Researcher: The target is a TerB family tellurite resistance protein from Bacilli: MKKLTTEQSFEYYLSSLCMLGMHTINLSDEEIEYEIFEELAIDYPAALSPYTRELLVDNDIIDRELSLLSKQLQTKLFELDGGILWKVKALRTTPEWKEVLRLSDEIKGLIHQQWTDEELDYLLGK

The starting design is a 92-residue minibinder: SSSEEILRKVEEYLTETQLEELKELLEAMEEVENPELREQLEEALEDLAEEVDQIEEEVKEAGFPPKVLKVKIRAAVSAFEVAAEELVEADQ

Here is the predicted structure of the unmutated complex.
Amino acid sequence: MKKLTTEQSFEYYLSSLCMLGMHTINLSDEEIEYEIFEELAIDYPAALSPYTRELLVDNDIIDRELSLLSKQLQTKLFELDGGILWKVKALRTTPEWKEVLRLSDEIKGLIHQQWTDEELDYLLGK
Amino acid sequence: SSSEEILRKVEEYLTETQLEELKELLEAMEEVENPELREQLEEALEDLAEEVDQIEEEVKEAGFPPKVLKVKIRAAVSAFEVAAEELVEADQ
């Protein structure tokens, strides 16, 4: 896999978190199939990888607490991936998915406590 | 030299490990023989120096705290390293 820059890694990380949240329950079946079970399924192994988490910690973009929560999110996604709950109805209704969605929202909330929207835009090259 | 200028500009923002990695890459760049690749590497160094100056101005103008400056410069160095490593590998 081609080496990503710090900015690319951070964009990938944040984008993957933004696909997940309690808002996901309210998406259409087609949107959930595409965004979660196709796009996120491809993206999250890299976006939440040990490589990405360590890179972001080493560059002071996230702290150790955020890195640990992100590892927990990756683990929970891995446990669901391709299993009996890897489907739209389960995403909307099961406690396993509710925890994944809540954890993603928690991680995003902590990122926005550390960085203002203007700072995030600047760090992402926008 | 351009390499010494970059080190001076960025060293205060980098960790010891990050600075060591940058120094190793700059040394590897000195081994590149292909003249077109050497020209591209020198241009990349000049672009990084200008980008560091620009980041310092942008952070000052925006009033962002020092942590934003440090992170943004580290990101610029990382982007330079990715590009320069590809050019060094192309010479091999």
């Amino acid at each position: 896999m081609k080496k990503l820059t710090t900015e690319q890694s951070f964009e990938y990380y944040l984008s993957s978190l933004c696909m997940l949240g309690m808002h996901t329950i309210n998406l259409s079946d087609e949107e959930i199939e595409y965004e979660i079970f196709e796009e996120l399924a491809i993206d999250y192994p890299a976006a939440l990888s040990p490589y990405t988490r360590e890179l972001l910690v080493d560059n002071d973009i996230i702290d150790r607490e955020l890195s640990l929560l992100s590892k927990q999110l990756q683990t929970k996604l891995f446990e669901l991936d391709g299993g009996i709950l890897w489907k739209v109805k389960a995403l909307r209704t099961t406690p396993e998915w509710k925890e994944v969605l809540r954890l993603s929202d928690e991680i995003k909330g902590l990122i926005h406590q550390q960085w203002t929207d203007e700072e995030l835009d600047y760090l992402l090259g926008k | 030299s351009s390499s010494e200028e970059i080190l001076r500009k960025v060293e205060e923002y980098l960790t010891e490990t990050q600075l060591e990695e940058l120094k190793e890459l700059l040394e590897a760049m000195e081994e590149v023989e292909n003249p077109e690749l050497r020209e591209q590497l020198e241009e990349a160094l000049e672009d990084l120096a200008e980008e560091v100056d620009q980041i310092e101005e942008e952070v000052k103008e925006a009033g962002f705290p020092p942590k934003v400056l440090k992170v943004k410069i580290r990101a610029a160095v990382s982007a330079f390293e990715v590009a320069a490593e590809e050019l060094v590998e192309a010479d091999q």

Where do they meet?

Modeller: Mostly along binder helix 4. It runs from the target's C-terminal region, around Trp115, Tyr122 and Leu123, past an acidic stretch at Asp58 to Asp60, to the N-terminal residues Lys2 to Glu7. Binder helices 2 and 3 and the loop before helix 4 also contribute. All structures and shifts in binding here are computed, and none is measured.

Researcher: With the starting design as baseline, what does the binder mutant p.Val68Asp + p.Arg74Asp do?

Modeller: Predicted binding is far weaker. In the baseline, Val68 rests against target Trp115, Glu119 and Tyr122, while Arg74 forms a salt bridge with target Asp60. The mutant cannot be placed reliably. Adding carboxylates beside acidic and aromatic groups is plausibly costly, though the two effects cannot be separated.

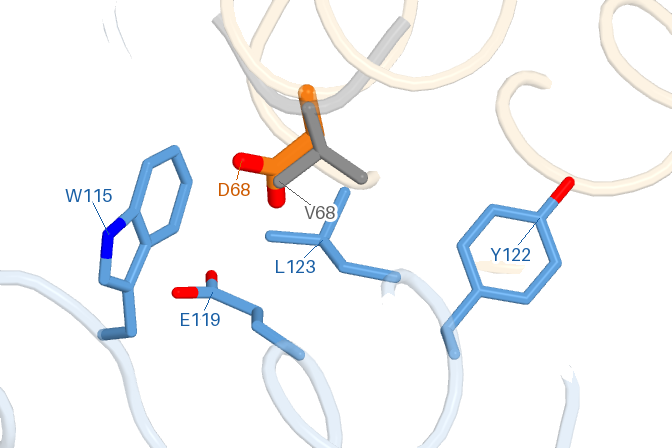
The p.Val68Asp change is overlaid on the earlier pose near target Trp115, Glu119 and Tyr122, with the old side chain gray, the new orange and the target blue. Dashes in these pictures mark polar contacts in a single prediction; some don't hold up in repeat predictions, and the text doesn't count them.

Researcher: What about p.Phe64Ala + p.Lys67His?

Modeller: It is far inferior by the score, with no dependable binding arrangement. Loop residue Phe64 normally covers target Glu118, Glu119 and Tyr122. Lys67, on helix 4, lies against target Trp115 and hydrogen-bonds to the Gln114 backbone. The shorter replacements may fail to reach these partners.

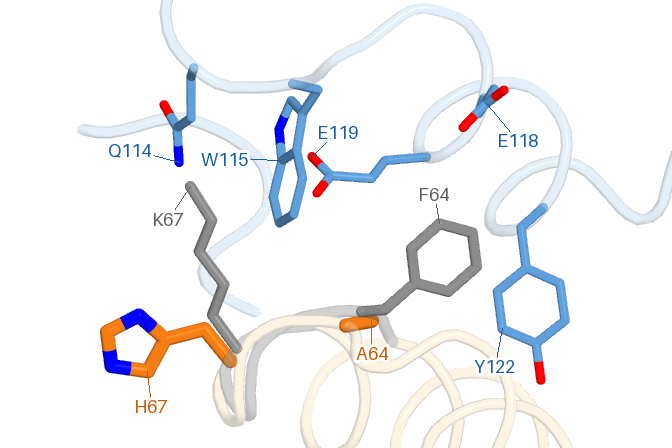
The p.Phe64Ala + p.Lys67His mutant is overlaid on the earlier pose beside target Gln114, Trp115 and Tyr122.

Researcher: And p.Glu11Lys + p.Ser78Asn?

Modeller: Predicted binding is stronger, and this becomes the baseline. Position 11, in helix 1, has no lasting target contact either way. On helix 4, Asn78 keeps serine's hydrogen bonds to the backbone and side chain of target Thr6 and adds packing against it. That snugger fit probably explains the gain, although binder Gln18 loses its hydrogen bond to target Asn59.

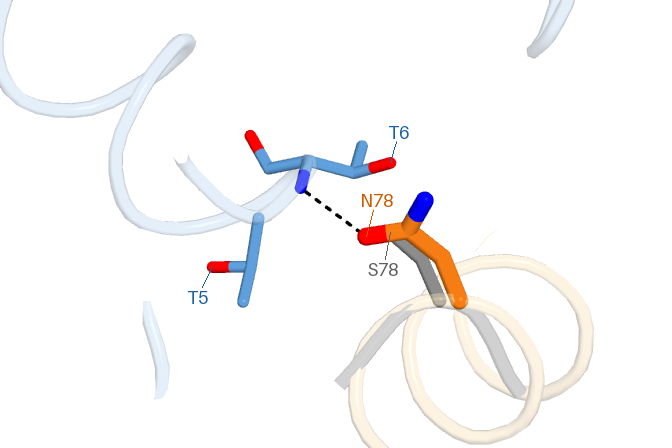
The p.Ser78Asn change is shown with target Thr5 and Thr6.

Researcher: How does p.Glu39Arg fare?

Modeller: Predicted binding is essentially unchanged, so the baseline stays. This helix 3 position does not steadily engage the target with either charge.

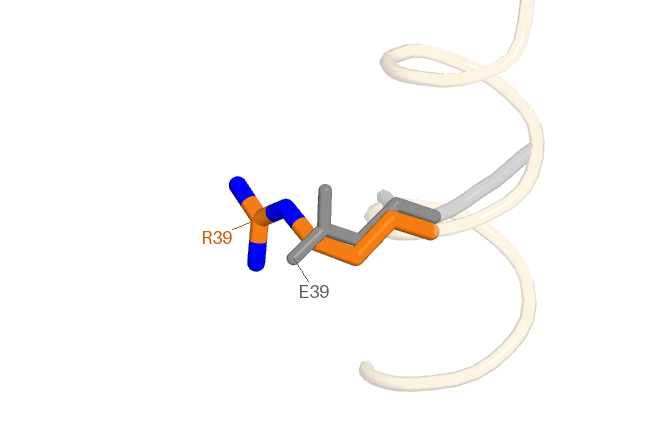
The p.Glu39Arg change has no target residue near enough to draw.

Researcher: What happens with p.Val71His + p.Arg74Ser?

Modeller: The pair makes predicted binding much weaker. Val71 nestles among target Asp60, Ile61, Trp115 and Leu123, a largely hydrophobic spot that may not accept a bigger, polar ring. Serine also cannot reproduce the salt bridge from Arg74 to target Asp60. The mutant's placement is uncertain, so both explanations are inferences.

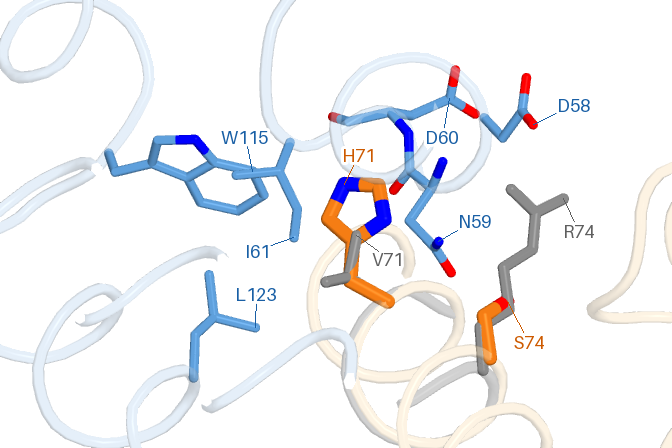
The p.Val71His + p.Arg74Ser changes appear with target Asp60, Ile61, Trp115 and Leu123.

Researcher: And p.Glu89Asp?

Modeller: It is about level by the score and is not kept. The acid near the end of helix 4 gets shorter, and neither version holds a target contact.

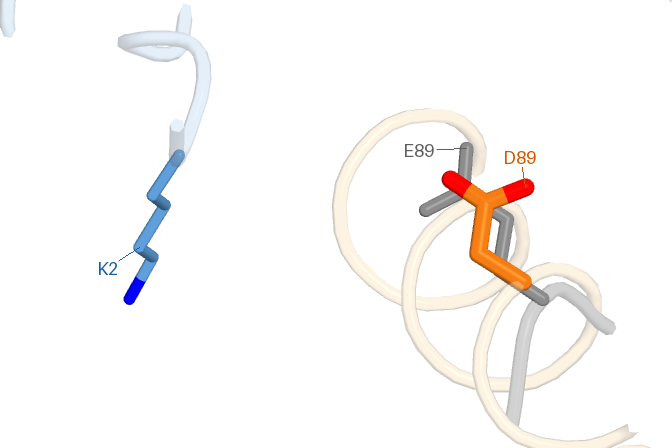
The p.Glu89Asp change is shown with target Lys2.

Researcher: What does p.Asn78Asp + p.Glu86Ile give?

Modeller: Weaker predicted binding, so the baseline stands. Asp78 retains the hydrogen bonds to target Thr6 but loses the packing, and Ile86, further along helix 4, gives up glutamate's contact with target Lys2. Either loss could matter. Binder Gln18 regains its bond to target Asn59, apparently without compensating.

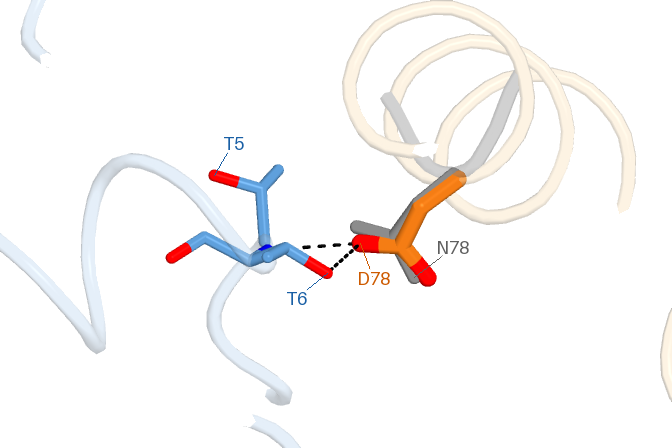
The p.Asn78Asp change appears beside target Thr5 and Thr6.

Researcher: How about p.Pro65Tyr + p.Lys67Phe?

Modeller: By the score it is greatly inferior, and no trustworthy complex emerges. Pro65 only grazes target Glu119, but its rigidity may shape the binder's loop. Phenylalanine at 67 might still lie against target Trp115, yet its side chain cannot donate lysine's hydrogen bond to the Gln114 backbone.

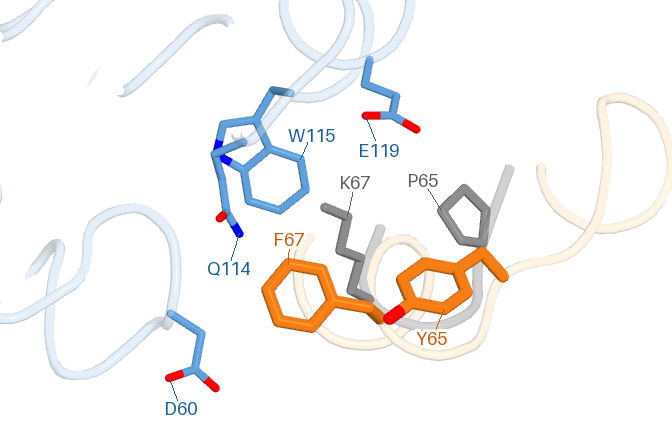
The p.Pro65Tyr + p.Lys67Phe mutant is overlaid on the earlier pose near target Gln114, Trp115 and Glu119.

Researcher: And p.Glu56Lys + p.Arg74Leu?

Modeller: This mutant is superior by the score, and both changes carry forward. Position 56, in helix 3, has no steady partner before or after. Position 74 trades a salt bridge to target Asp60 and a hydrogen bond to the Asp58 backbone for leucine packing against Asn59. That salt bridge therefore looks dispensable. Lys56 might help through long-range attraction to the acidic target, so neither change gets sole credit.

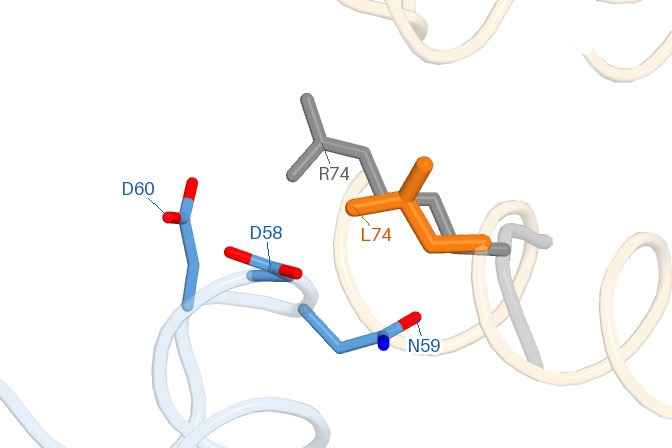
The p.Arg74Leu change is shown with target Asp58, Asn59 and Asp60.

Researcher: What comes of p.Lys72Met + p.Ala79Glu?

Modeller: Predicted binding becomes far weaker. On helix 4, Met72 touches target Tyr122 and Leu123 but lacks lysine's hydrogen bond to the Tyr122 backbone. Glu79 presses against target Thr5, which alanine only brushes. The added packing seems unable to offset the lost bond, the more negative charge, or both.

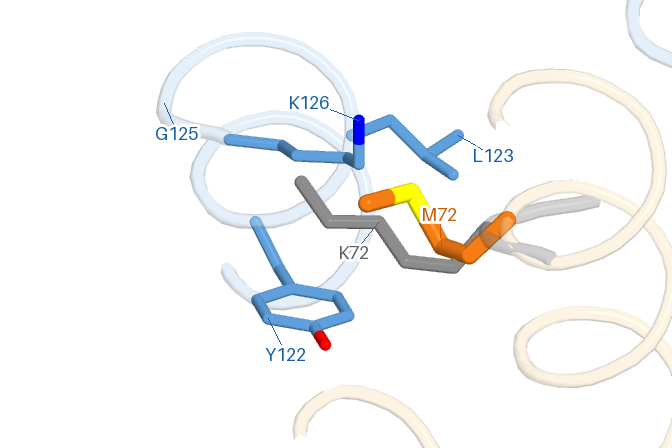
The p.Lys72Met change appears with target Tyr122, Leu123, Gly125 and Lys126.

Researcher: What about p.Val68Tyr + p.Glu86Pro?

Modeller: It is far inferior by the score and has no convincing docked position. Tyrosine may overfill valine's space against target Trp115, Glu119 and Tyr122. Proline replaces a glutamate that touches target Lys2 and could also distort helix 4.

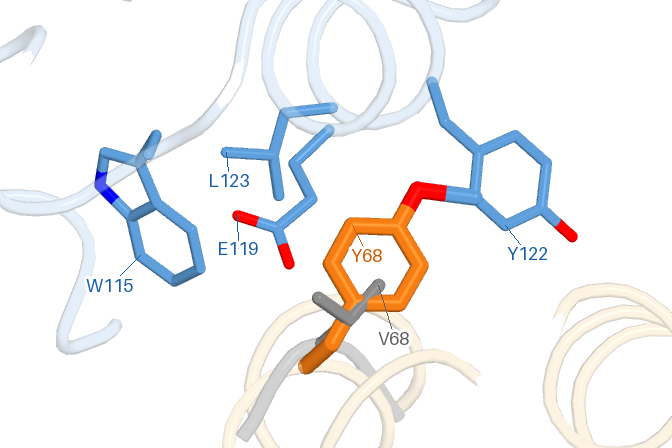
The p.Val68Tyr change is shown among target Trp115, Glu119, Tyr122 and Leu123.

Researcher: And p.Ala75Leu?

Modeller: Predicted binding is stronger, giving a new baseline. Alanine, midway along helix 4, contacts only target Thr6, whereas leucine also reaches Glu7 and Leu123. Binder Lys72 additionally gains packing and a backbone hydrogen bond with target Leu123. This change acts alone, probably by filling space between the target's N-terminal and C-terminal helices.

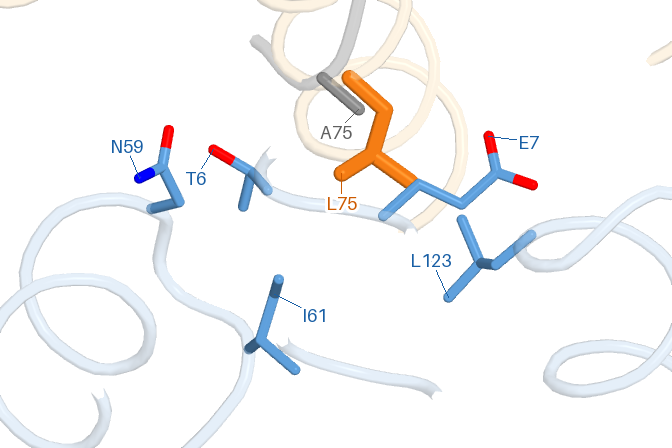
The p.Ala75Leu change appears with target Thr6, Glu7 and Leu123.

Researcher: How does p.Val68Glu + p.Leu75Met compare?

Modeller: Its predicted binding is much weaker, and its contacts cannot be read with confidence. Glutamate brings negative charge to where valine meets target Trp115, Glu119 and Tyr122. Flexible methionine may also fit less well than leucine against target Thr6, Glu7 and Leu123. Repeated losses implicate position 68, though always alongside another change.

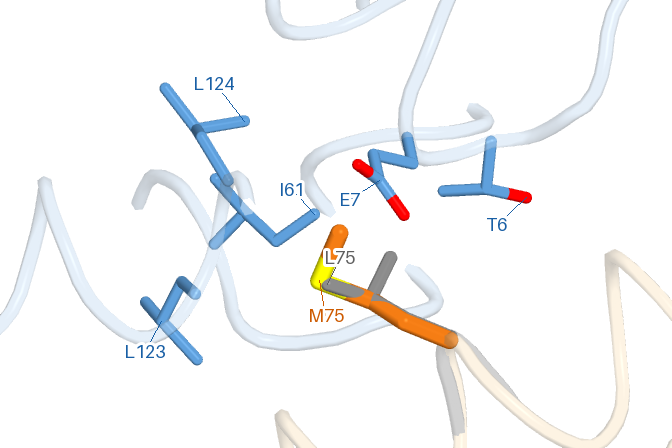
The p.Leu75Met change is overlaid on the earlier pose near target Thr6, Glu7 and Leu123.

Researcher: What does p.Glu58Asn + p.Ala79Gly do?

Modeller: It leaves predicted binding about the same and is not adopted. In helix 3, Asn58 still leans on target Tyr122 without glutamate's hydrogen bond, and binder Val59 loses contact with that residue. Gly79, like alanine, just skims target Thr5. The lost interactions appear to be minor.

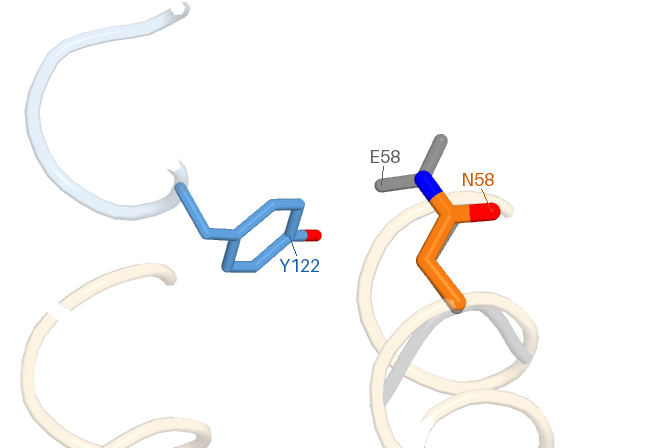
The p.Glu58Asn change is shown beside target Tyr122.

Researcher: And p.Phe64Met + p.Glu86Arg?

Modeller: The mutant is comparable by the score, so the baseline holds. Met64 preserves contact with target Glu118 and Tyr122 while losing Glu119, suggesting that another large hydrophobic side chain can serve. Glu86 has no stable partner in this baseline, and arginine scarcely reaches target Lys3.

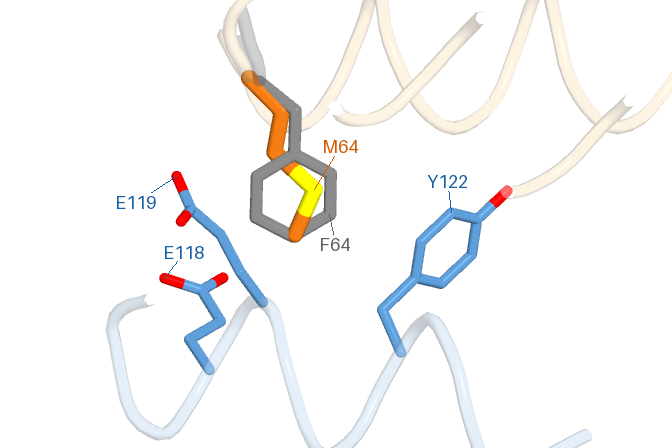
The p.Phe64Met change appears with target Glu118, Glu119 and Tyr122.

Researcher: What happens with p.Leu74Arg + p.Asn78Asp?

Modeller: Predicted binding hardly moves, and neither change is kept. Arg74 swaps packing against target Asn59 for a bond to its backbone and a salt bridge with Asp60. Meanwhile, binder Gln18 loses its bond to target Asp58, and binder Val71 its contact with target Asp60, so the effects may cancel. Here Asp78 keeps both hydrogen bonding and packing with target Thr6.

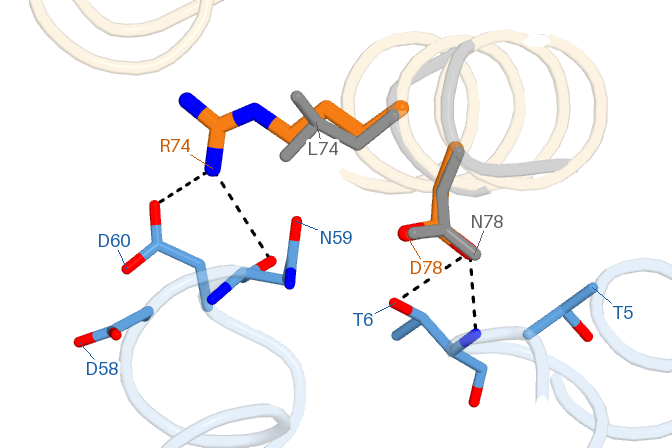
The p.Leu74Arg + p.Asn78Asp changes are shown with target Thr6, Asn59 and Asp60.

Researcher: How about p.Glu86Gly?

Modeller: There is no appreciable difference by the score, and the baseline remains. Neither residue makes a persistent target contact, which fits a peripheral role for this position.

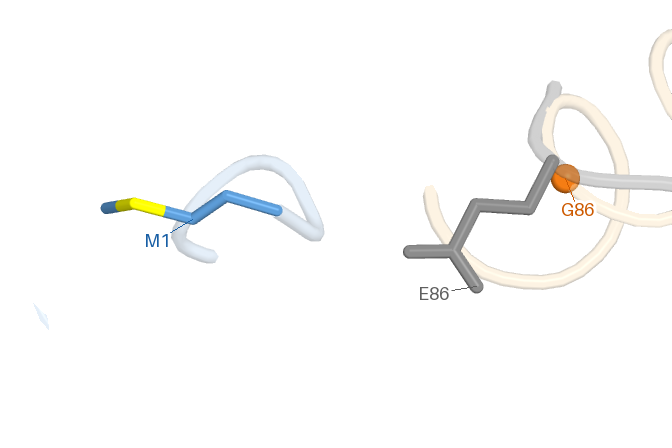
The p.Glu86Gly change appears with target Met1.

Researcher: And p.Val59Met + p.Lys72Met?

Modeller: Predicted binding is far weaker. Met59 keeps valine's contact with target Tyr122, but binder Val68 loses its own. Met72 lies against target Tyr122, Leu123 and Lys126, without lysine's hydrogen bonds to the Tyr122 and Leu123 backbone. Both mutants carrying Met72 fare badly, suggesting that lysine's charged tip matters, although crowding by Met59 could contribute.

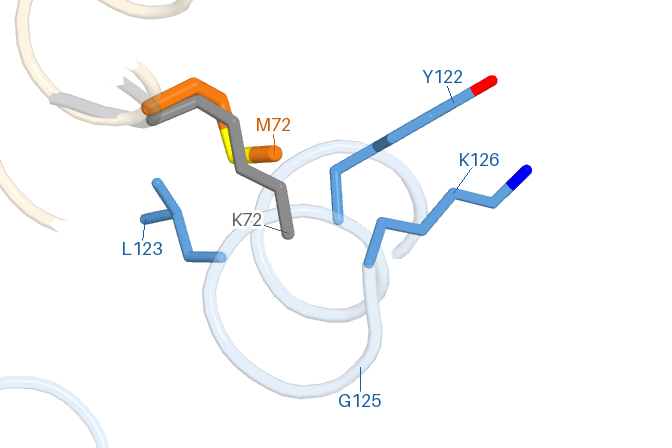
The p.Lys72Met change is shown beside target Tyr122, Leu123 and Lys126.

Researcher: Which design is best overall?

Modeller: The one carrying p.Glu11Lys + p.Glu56Lys + p.Arg74Leu + p.Ala75Leu + p.Ser78Asn. Its predicted binding is far stronger than the starting design's, and its interface is modelled with confidence.

Its sequence is: SSSEEILRKVKEYLTETQLEELKELLEAMEEVENPELREQLEEALEDLAEEVDQIKEEVKEAGFPPKVLKVKILLAVNAFEVAAEELVEADQ

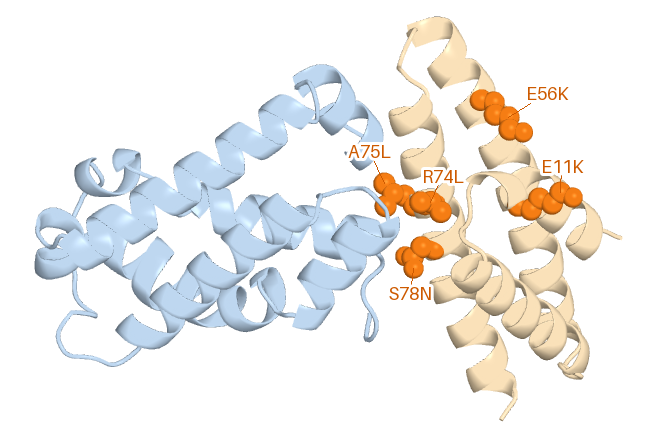
The final complex shows the target in pale blue and the binder in pale orange, with side chains that differ from the start as orange spheres.

Researcher: So what does this target want from a binder?

Modeller: The predictions favor a hydrophobic strip on helix 4. Compact Val68 and Val71 meet the target surface formed by Ile61, Trp115, Tyr122 and Leu123, while the larger Leu75 spans target Thr6, Glu7 and Leu123. Only Leu75 has its benefit isolated, so the other preferences are less certain.

Around that strip, they favor side chains that hydrogen-bond to the target's backbone: Lys67 to Gln114, Lys72 to Tyr122 and Leu123, and Asn78 to Thr6. Binder position 64 suits a large hydrophobic residue, either phenylalanine or methionine, and position 74 accommodates leucine or arginine. Positions 39 and 89, and 86 in the final design, seem tolerant.

They disfavor acidic or bulky residues at 68, histidine at 71, alanine at 64, rings in place of Lys67, and replacing Lys72 with a side chain that offers only packing. Removing the loop's proline or putting one into helix 4 also looks risky.